The target is a bacterial antitoxin VbhA domain-containing protein: MLDKPKRLNKAEIAEARQRRLEAMNLQAIEGNPLDAEDVAMFEMFEREGWTHERCIAYILEQAKAAATK

The starting binder is a nanobody: QVQLQESGGGLVQAGGSLRLSCAASERTFLLYDMGWFRQAPGREREFLAQIKGYNQKTYYAESVKDRTTISRDNAKNTVYLEMNNLNADDTGIYFCAAGMITDRLYGGGYRYWGQGTQVTVSS

Predicted starting complex, target first:
């Protein structure tokens, strides 16, 4: 069956985490920090193996909810 | 592709206030964290303020936090910077920047930058 939802494999998840950690190091120098809520959200994405597209869709839905409060 | 256009710069008297606008050409504006930076002649570009798309939270550089407000109007795809009690050290080019949080995390920064608007503070 070819219609299963696409998910990152373990190697792809590890690569995504590594790139996030490197980017966070660089951005701490620029005075552009992530807060704990940001980190928790990305750790969930990495734990669940979500594709980039699915992550973007989730972020958009969260932003819409926040904007309507 | 996101295009950013700053406006509202110009000559301002010391002790006065400034309101800058940055219009974004992006349908999914809510995905973008928006930031303001400035650069004075002979100095490195300086971060001023950020407002997140994801949760609308704001962050300010310590040096300006007591007199600066960033806000966004998501219906107009526009981010604003208000700064009070201006002095000569505030003279410079002010830049609007945009980046999705995923780009900032995995690409290391704001991807899109405006051309900048000049602010000059006179005594």
């Amino acid at each position: 069956m070819l219609d299963k939802p696409k998910r990152l494999n373990k190697a792809e998840i590890a690569e995504a985490r590594q790139r996030r950690l490197e980017a966070m190091n660089l951005q701490a120098i620029e005075g552009n920090p992530l807060d704990a809520e940001d980190v928790a959200m990305f750790e969930m994405f990495e734990r669940e193996g979500w594709t980039h597209e699915r992550c973007i869709a989730y972020i958009l839905e969260q932003a819409k909810a926040a904007a309507t409060k | 592709q996101v295009q950013l256009q700053e406006s509202g710069g110009g000559l301002v008297q010391a002790g006065g206030s400034l309101r800058l606008s940055c219009a974004a050409s992006e349908r999914t504006f809510l995905l973008y964290d928006m930031g303001w930076f400035r650069q004075a002649p002979g100095r490195e570009r300086e971060f001023l303020a950020q407002i997140k798309g994801y949760n609308q939270k704001t962050y300010y550089a310590e040096s300006v936090k007591d007199r600066t407000t960033i806000s966004r109007d998501n219906a107009k795809n526009t981010v604003y910077l208000e700064m009070n009690n201006l002095n000569a050290d505030d003279t410079g080019i002010y830049f609007c920047a945009a980046g999705m949080i995923t780009d900032r995390l995995y690409g290391g920064g704001y991807r899109y930058w405006g051309q900048g608007t000049q602010v000059t503070v006179s005594s």

The site is mostly helical. A target loop carrying Asn32 and Asp35 leads into the acidic Glu37 and Asp38, beside a nonpolar surface that includes Met41, Phe42, Ile59 and Leu60. All three of the nanobody's binding loops, CDR1 to CDR3, touch the site at the outset. Numbering is sequential along each chain and follows no antibody scheme.

All structures and outcomes here are predictions, untested by experiment. Each step is compared with the working design, the best so far.

## Step 1: L30I, Y59D, Y106W

Under L30I, Y59D and Y106W, predicted affinity moves upward, and all three are carried forward. In CDR1, Ile30 keeps the target's Ala63 and Lys64 and exchanges Ala67 for Leu60. Asp59 in CDR2 only grazes target Pro33, where tyrosine had rested, and Trp106 in CDR3 leaves target Arg19, Arg20 and Phe42 for His52. Binder Lys52 also gains a salt bridge to Asp35. No single replacement can be credited.

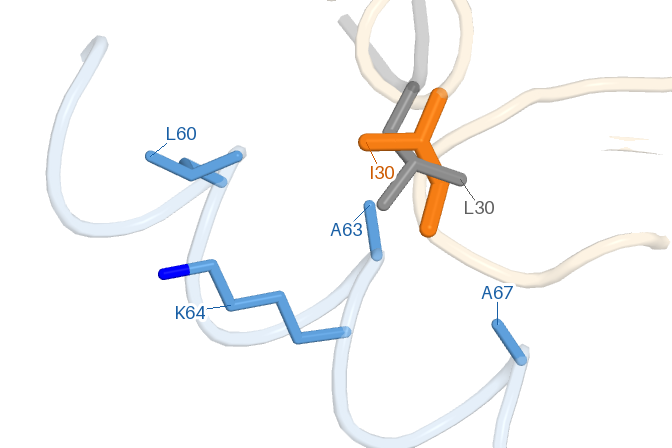
L30I beside target Leu60, Ala63, Lys64 and Ala67, with the old side chain gray, the new one orange and target residues blue. In every panel, a dashed line is a polar contact in that particular model; the discussion ignores those that don't recur across predictions.

## Step 2: Y54R

The modelled interaction of the Y54R variant loses much of its strength, and no reliable complex emerges. Tyr54 in CDR2 hydrogen-bonds to the side chain and backbone of target Asp38 and lies against Met41 and Gln62. Arginine suits the local charge, but apparently cannot stand in for the ring and its hydroxyl.

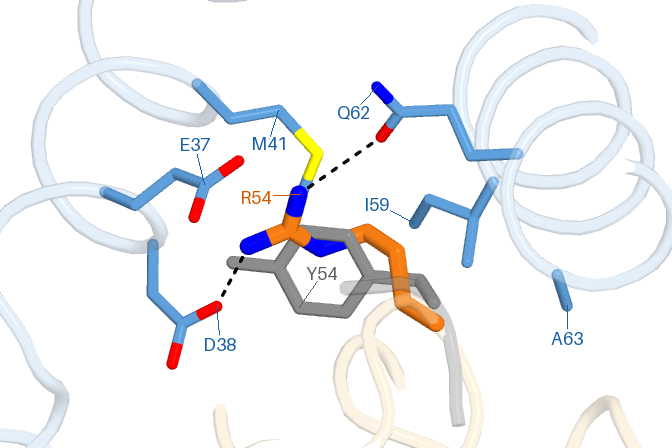
Y54R near target Glu37, Asp38, Met41 and Gln62.

## Step 3: D33N

Given D33N, the binder is expected to bind far worse, and it cannot be placed with confidence. Asp33 in CDR1 has no lasting contact with the target, so the contacts do not explain the loss. It may help to organize the nanobody's own loops.

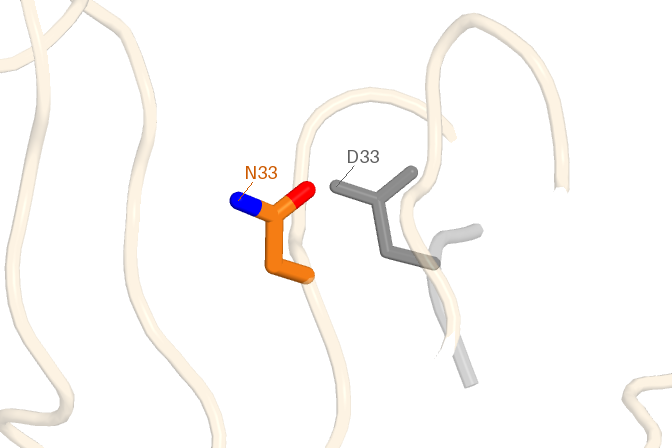
D33N, with no target residue close enough to draw.

## Step 4: Y54R, R111I

With Y54R and R111I, computed affinity worsens sharply and the binding geometry becomes uncertain. Arg111 in CDR3 has no regular partner on the target at this stage. Y54R alone already causes a large loss, so little is learned about R111I.

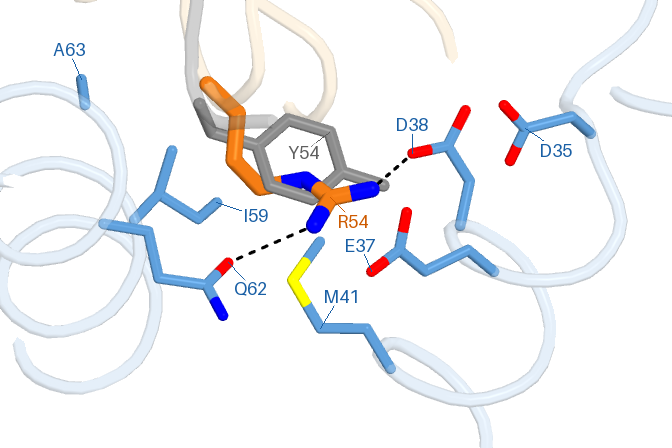
Y54R near target Asp35, Glu37, Asp38 and Met41.

## Step 5: L31F, L105Y, Y110Q

In silico, the affinity of the L31F, L105Y, Y110Q variant declines. Phe31 in CDR1 adds target Ile56 to Ile59 and Leu60. In CDR3, Tyr105 keeps target Phe42 and reaches Arg20 and Phe45 but leaves Leu34, while Gln110 gives up a faint touch on Gly31 and Asn32. The binder's framework residues Phe37 and Phe47 also lose contacts with that loop. The larger rings may displace the binder, although their effects are not separated.

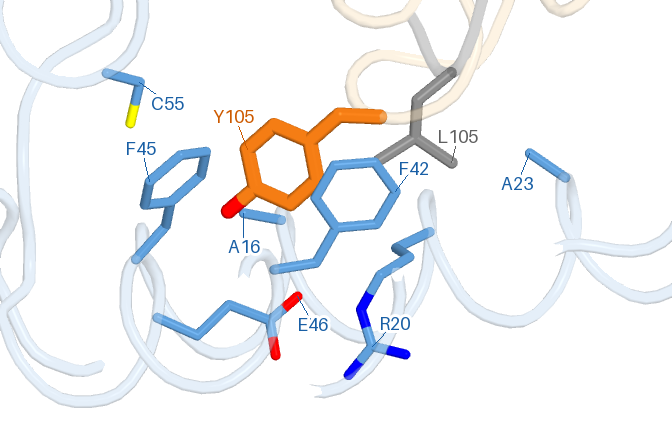
L105Y near target Arg20, Phe42 and Phe45.

## Step 6: Y54L, N55Y, R104H

The variant with Y54L, N55Y and R104H makes a far weaker predicted interaction, with no dependable pose. Each original residue forms hydrogen bonds: Tyr54 to target Asp38, Asn55 to Glu37, and Arg104, in CDR3, to Gln27, Asn32 and the Pro33 backbone. Disturbing them together plausibly undoes the polar side of the interface.

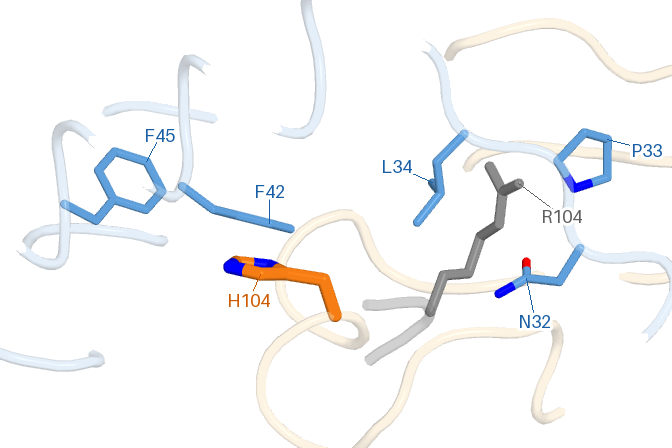
R104H laid onto the working design's pose, near target Asn32, Pro33 and Leu34.

## Step 7: R104I

If given R104I alone, the binder is predicted to bind far worse, and its placement is unresolved. The arginine side chain hydrogen-bonds to target Asn32 and the backbone of Pro33. Isoleucine is shorter and has no donor in its side chain, which probably accounts for the loss.

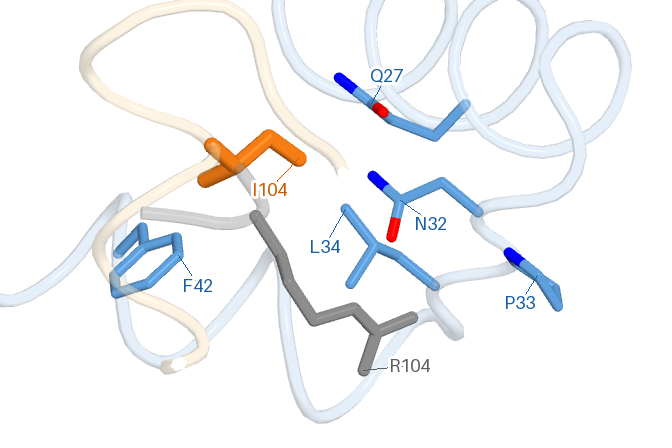
R104I laid onto the working design's pose, near target Gln27, Asn32 and Pro33.

## Step 8: R104L, W106Y

With R104L and W106Y, modelled affinity worsens greatly, leaving no trustworthy structure. Leucine, like isoleucine, cannot supply arginine's side-chain hydrogen bonds. That may suffice as an explanation, and the effect of replacing the tryptophan against target His52 remains unknown.

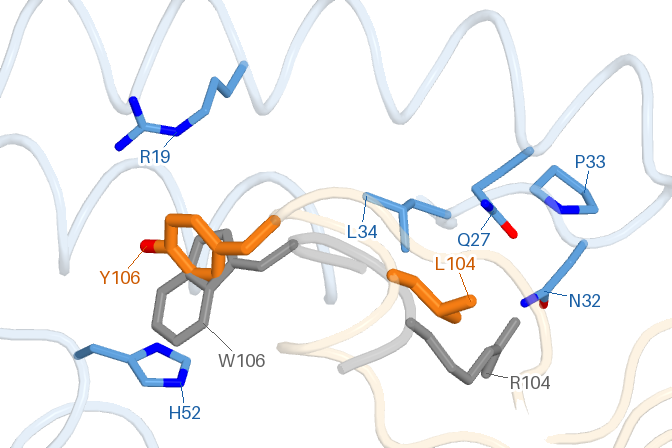
R104L and W106Y near target Arg19, Gln27, Asn32 and His52.

## Step 9: I101R

Under I101R, predicted affinity moves steeply downward, and the model settles on no clear complex. Ile101 in CDR3 sits among target Asp38, Met41, Phe42 and Ile59. Even with an aspartate nearby, this largely nonpolar pocket seems a costly place to bury a long, charged side chain.

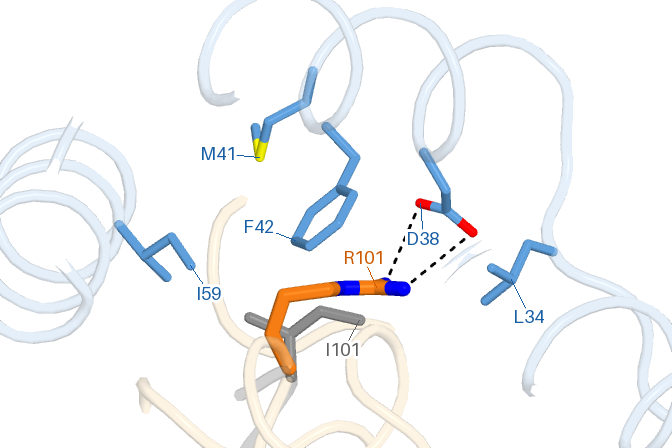
I101R near target Asp38, Met41, Phe42 and Ile59.

## Step 10: Y54G, G109I

The computed interaction of the Y54G, G109I variant weakens greatly, with no well-defined pose. Glycine removes the whole side chain that meets target Asp38, Met41 and Gln62. Isoleucine adds bulk in CDR3, where Gly109 just brushes target Asn32. Either could contribute.

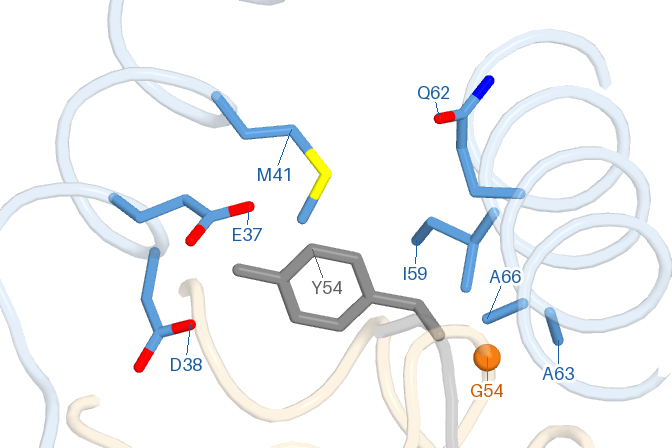
Y54G laid onto the working design's pose, near target Asp38, Met41 and Gln62.

## Step 11: Y54V, R104A

Given Y54V and R104A, the binder is expected to hold the target far less well, and its orientation is uncertain. Both new side chains are small and nonpolar, unable to hydrogen-bond to target Asp38 or Asn32. The result agrees with earlier losses at each position.

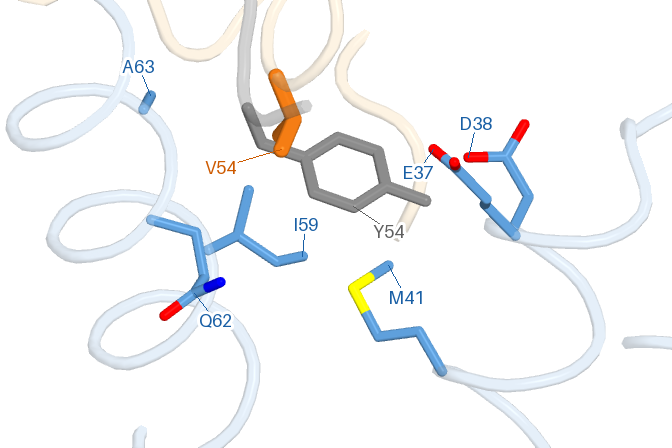
Y54V near target Asp38, Met41 and Gln62.

## Step 12: I101W

With I101W, predicted affinity worsens severely, and no credible arrangement is found. Tryptophan is hydrophobic but much larger than isoleucine. Taken with I101R, this suggests that the pocket lined by target Met41, Phe42 and Ile59 has little spare room.

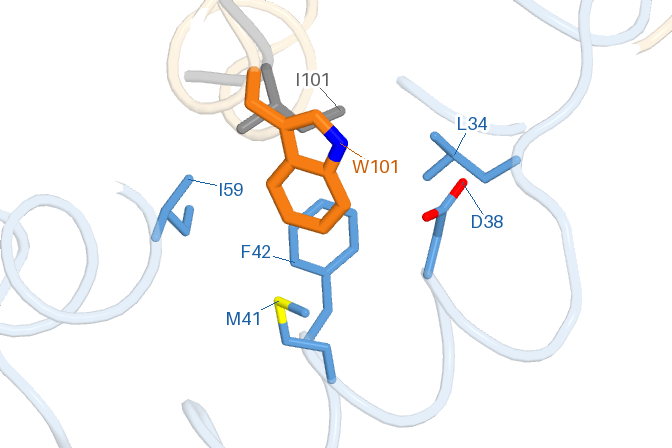
I101W near target Leu34, Met41, Phe42 and Ile59.

## Step 13: K52A, G53S

In silico, the affinity of the K52A, G53S variant declines sharply, without a reliable pose. Alanine removes the CDR2 lysine's salt bridges to target Asp35 and Asp38, a likely cause. Serine may also crowd the place where Gly53 skims target Ala63.

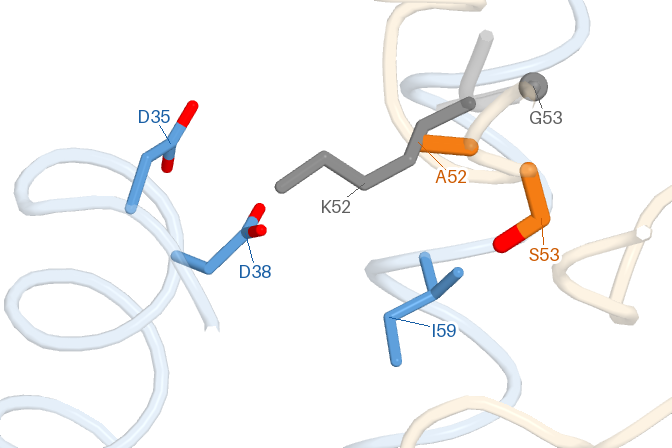
K52A and G53S near target Asp35, Asp38 and Ile59.

## Step 14: L105V

Under L105V, predicted affinity moves upward, and valine joins the working design. It retains leucine's contacts with target Leu34 and Phe42 and adds Arg20. Binder Phe47 and Gln50 shift from target Pro33 to Asn32. A compact, branched side chain may let CDR3 seat better, which would also fit the decline when tyrosine occupies this position in step 5.

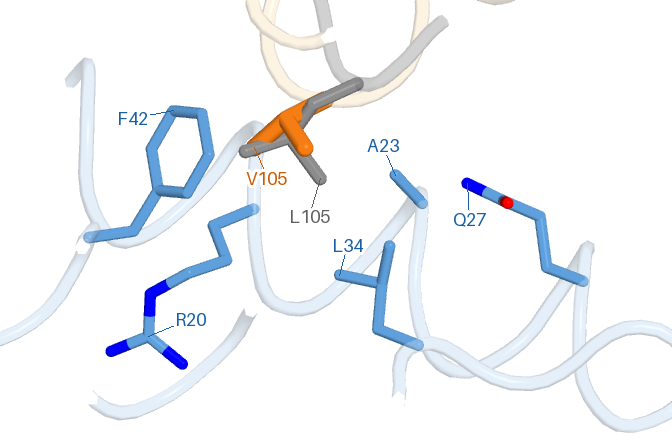
L105V near target Arg20, Leu34 and Phe42.

## Step 15: Y54N

The modelled interaction of the Y54N variant loses strength against the working design. Tyrosine touches target Glu37, Asp38, Met41 and Gln62, whereas asparagine holds no persistent contact. Binder Ile30 and Leu31 lose some packing too. Hydrogen-bonding ability seems insufficient without the ring's reach and surface.

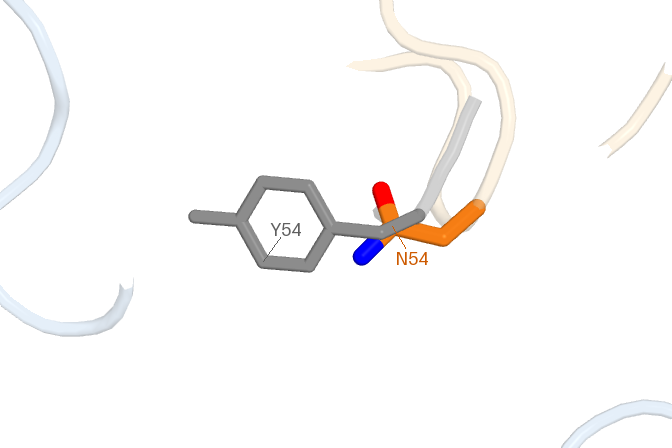
Y54N, with the old binder laid onto the new pose and no target residue close enough to draw.

## Step 16: G109N, Y110A

If given G109N and Y110A, the binder is predicted to bind better, and both replacements are kept. Where glycine had no stable contact, Asn109 hydrogen-bonds to target Gln27 and Glu30, as suits an amide that can both donate and accept. Glu30 also gains a salt bridge from binder Arg111 and packing from Phe37. Position 110 has no steady partner before or after, so the contacts point to Asn109, though Ala110 may help indirectly.

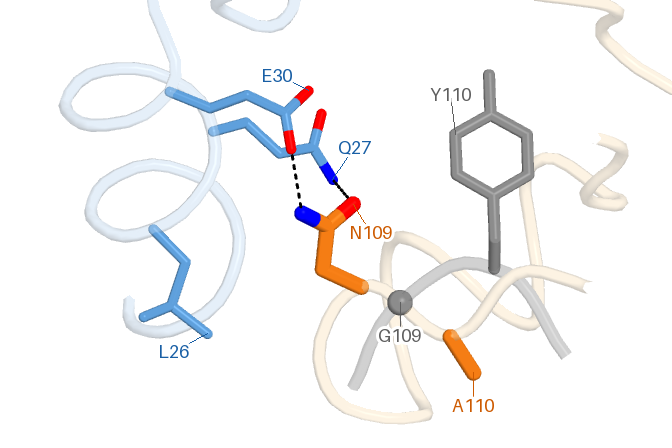
G109N and Y110A near target Leu26, Gln27 and Glu30.

## Step 17: Y54R, D59Y, V105L

With Y54R, D59Y and V105L, computed affinity worsens greatly. Locally, much looks attractive: Arg54 forms salt bridges with target Asp35 and Asp38, and Tyr59 replaces a like-charge approach to Asp35 with a hydrogen bond. However, binder Lys52 loses its bridge to Asp35, and Leu105 meets Ala23 in place of Arg20, Leu34 and Phe42. The new contacts may come at the expense of more valuable ones.

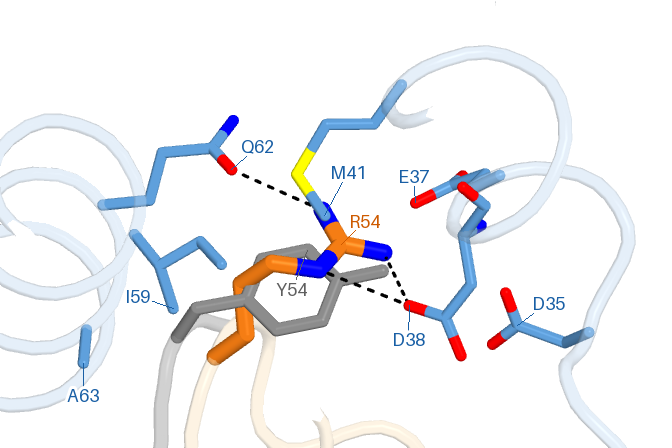
Y54R near target Asp35, Asp38, Met41 and Gln62.

## Step 18: Y54R, I101L, R104I

In silico, the affinity of the Y54R, I101L, R104I variant falls far below that of the working design. Arg54 pairs with target Asp38, while binder Lys52 again loses Asp35. Ile104 trades hydrogen bonds to target Gln27 for packing against Arg20, Ala23, Leu34 and Phe42. Leu101 keeps isoleucine's partners, so the other two replacements, each damaging alone, are the likelier causes.

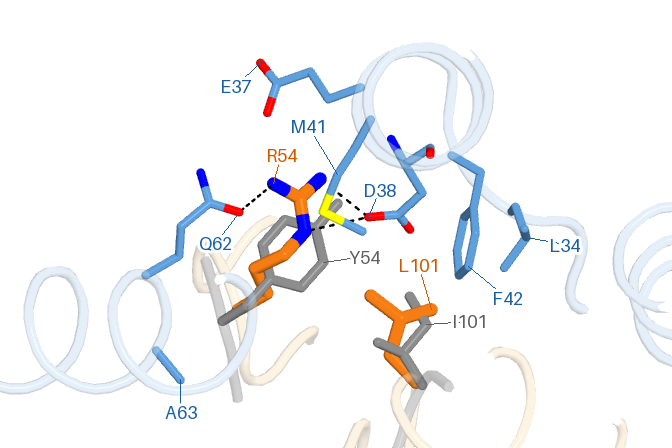
Y54R and I101L near target Asp38, Met41, Phe42 and Gln62.

## Step 19: R111I

Under R111I, predicted affinity moves far downward. Since step 16, Arg111 has formed a salt bridge with target Glu30, and isoleucine offers no lasting contact in its place. Binder Phe37 also loses Glu30, and Ile101 loses Met41, suggesting that this charge pair steadies the wider interface.

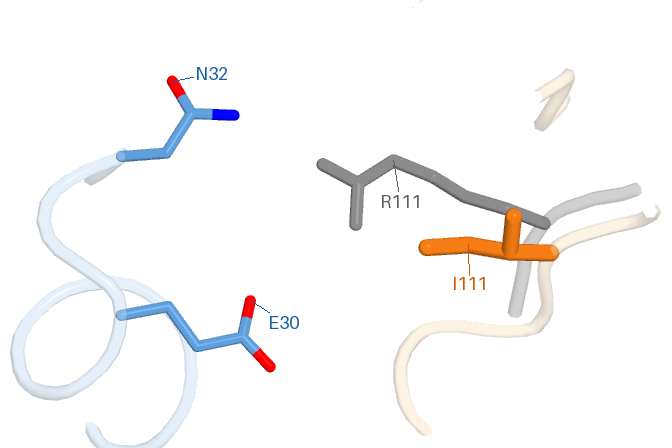
R111I near target Glu30 and Asn32.

## The resulting design

The best design is that of step 16, carrying L30I, Y59D, L105V, Y106W, G109N and Y110A. It is predicted to bind far better than the starting nanobody, through a confidently modelled interface.

Its sequence is: QVQLQESGGGLVQAGGSLRLSCAASERTFILYDMGWFRQAPGREREFLAQIKGYNQKTDYAESVKDRTTISRDNAKNTVYLEMNNLNADDTGIYFCAAGMITDRVWGGNARYWGQGTQVTVSS

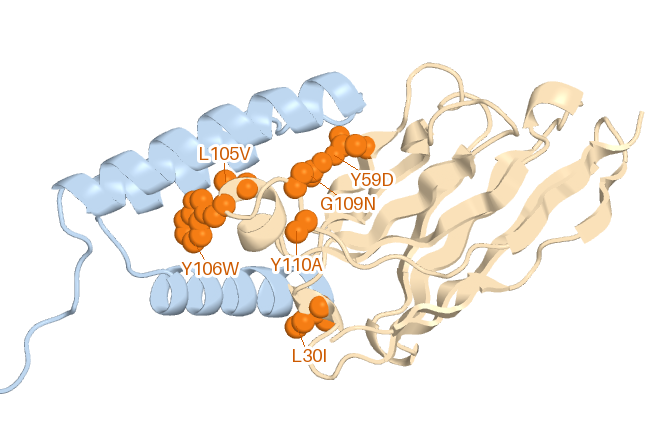
The final complex, with the target pale blue, the binder pale orange and side chains that differ from the start as orange spheres.

Against the target's acidic stretch, the predictions favor Lys52 bridging Asp35 and Asp38, supported by binder Asn55 and Lys57. They favor tyrosine at 54, combining a ring against Met41 and Gln62 with hydrogen bonds to Asp38. Around target Gln27 and Glu30, they favor hydrogen-bonding and positive side chains: Arg104, Asn109 and Arg111.

On the nonpolar surface, they favor modest aliphatic side chains, with binder Ile101 and Val105 around Phe42 and Ile30 and Leu31 along the helix bearing Leu60. A large ring is accommodated at binder position 106, where tryptophan ends up against target Phe42, Phe45, His52 and Cys55.

The predictions argue against large side chains at binder position 101, extra bulk at 105, nonpolar replacements for Arg104 or Arg111, and asparagine in place of Asp33. They also disfavor shortening Tyr54 or exchanging it for arginine, however acidic its surroundings.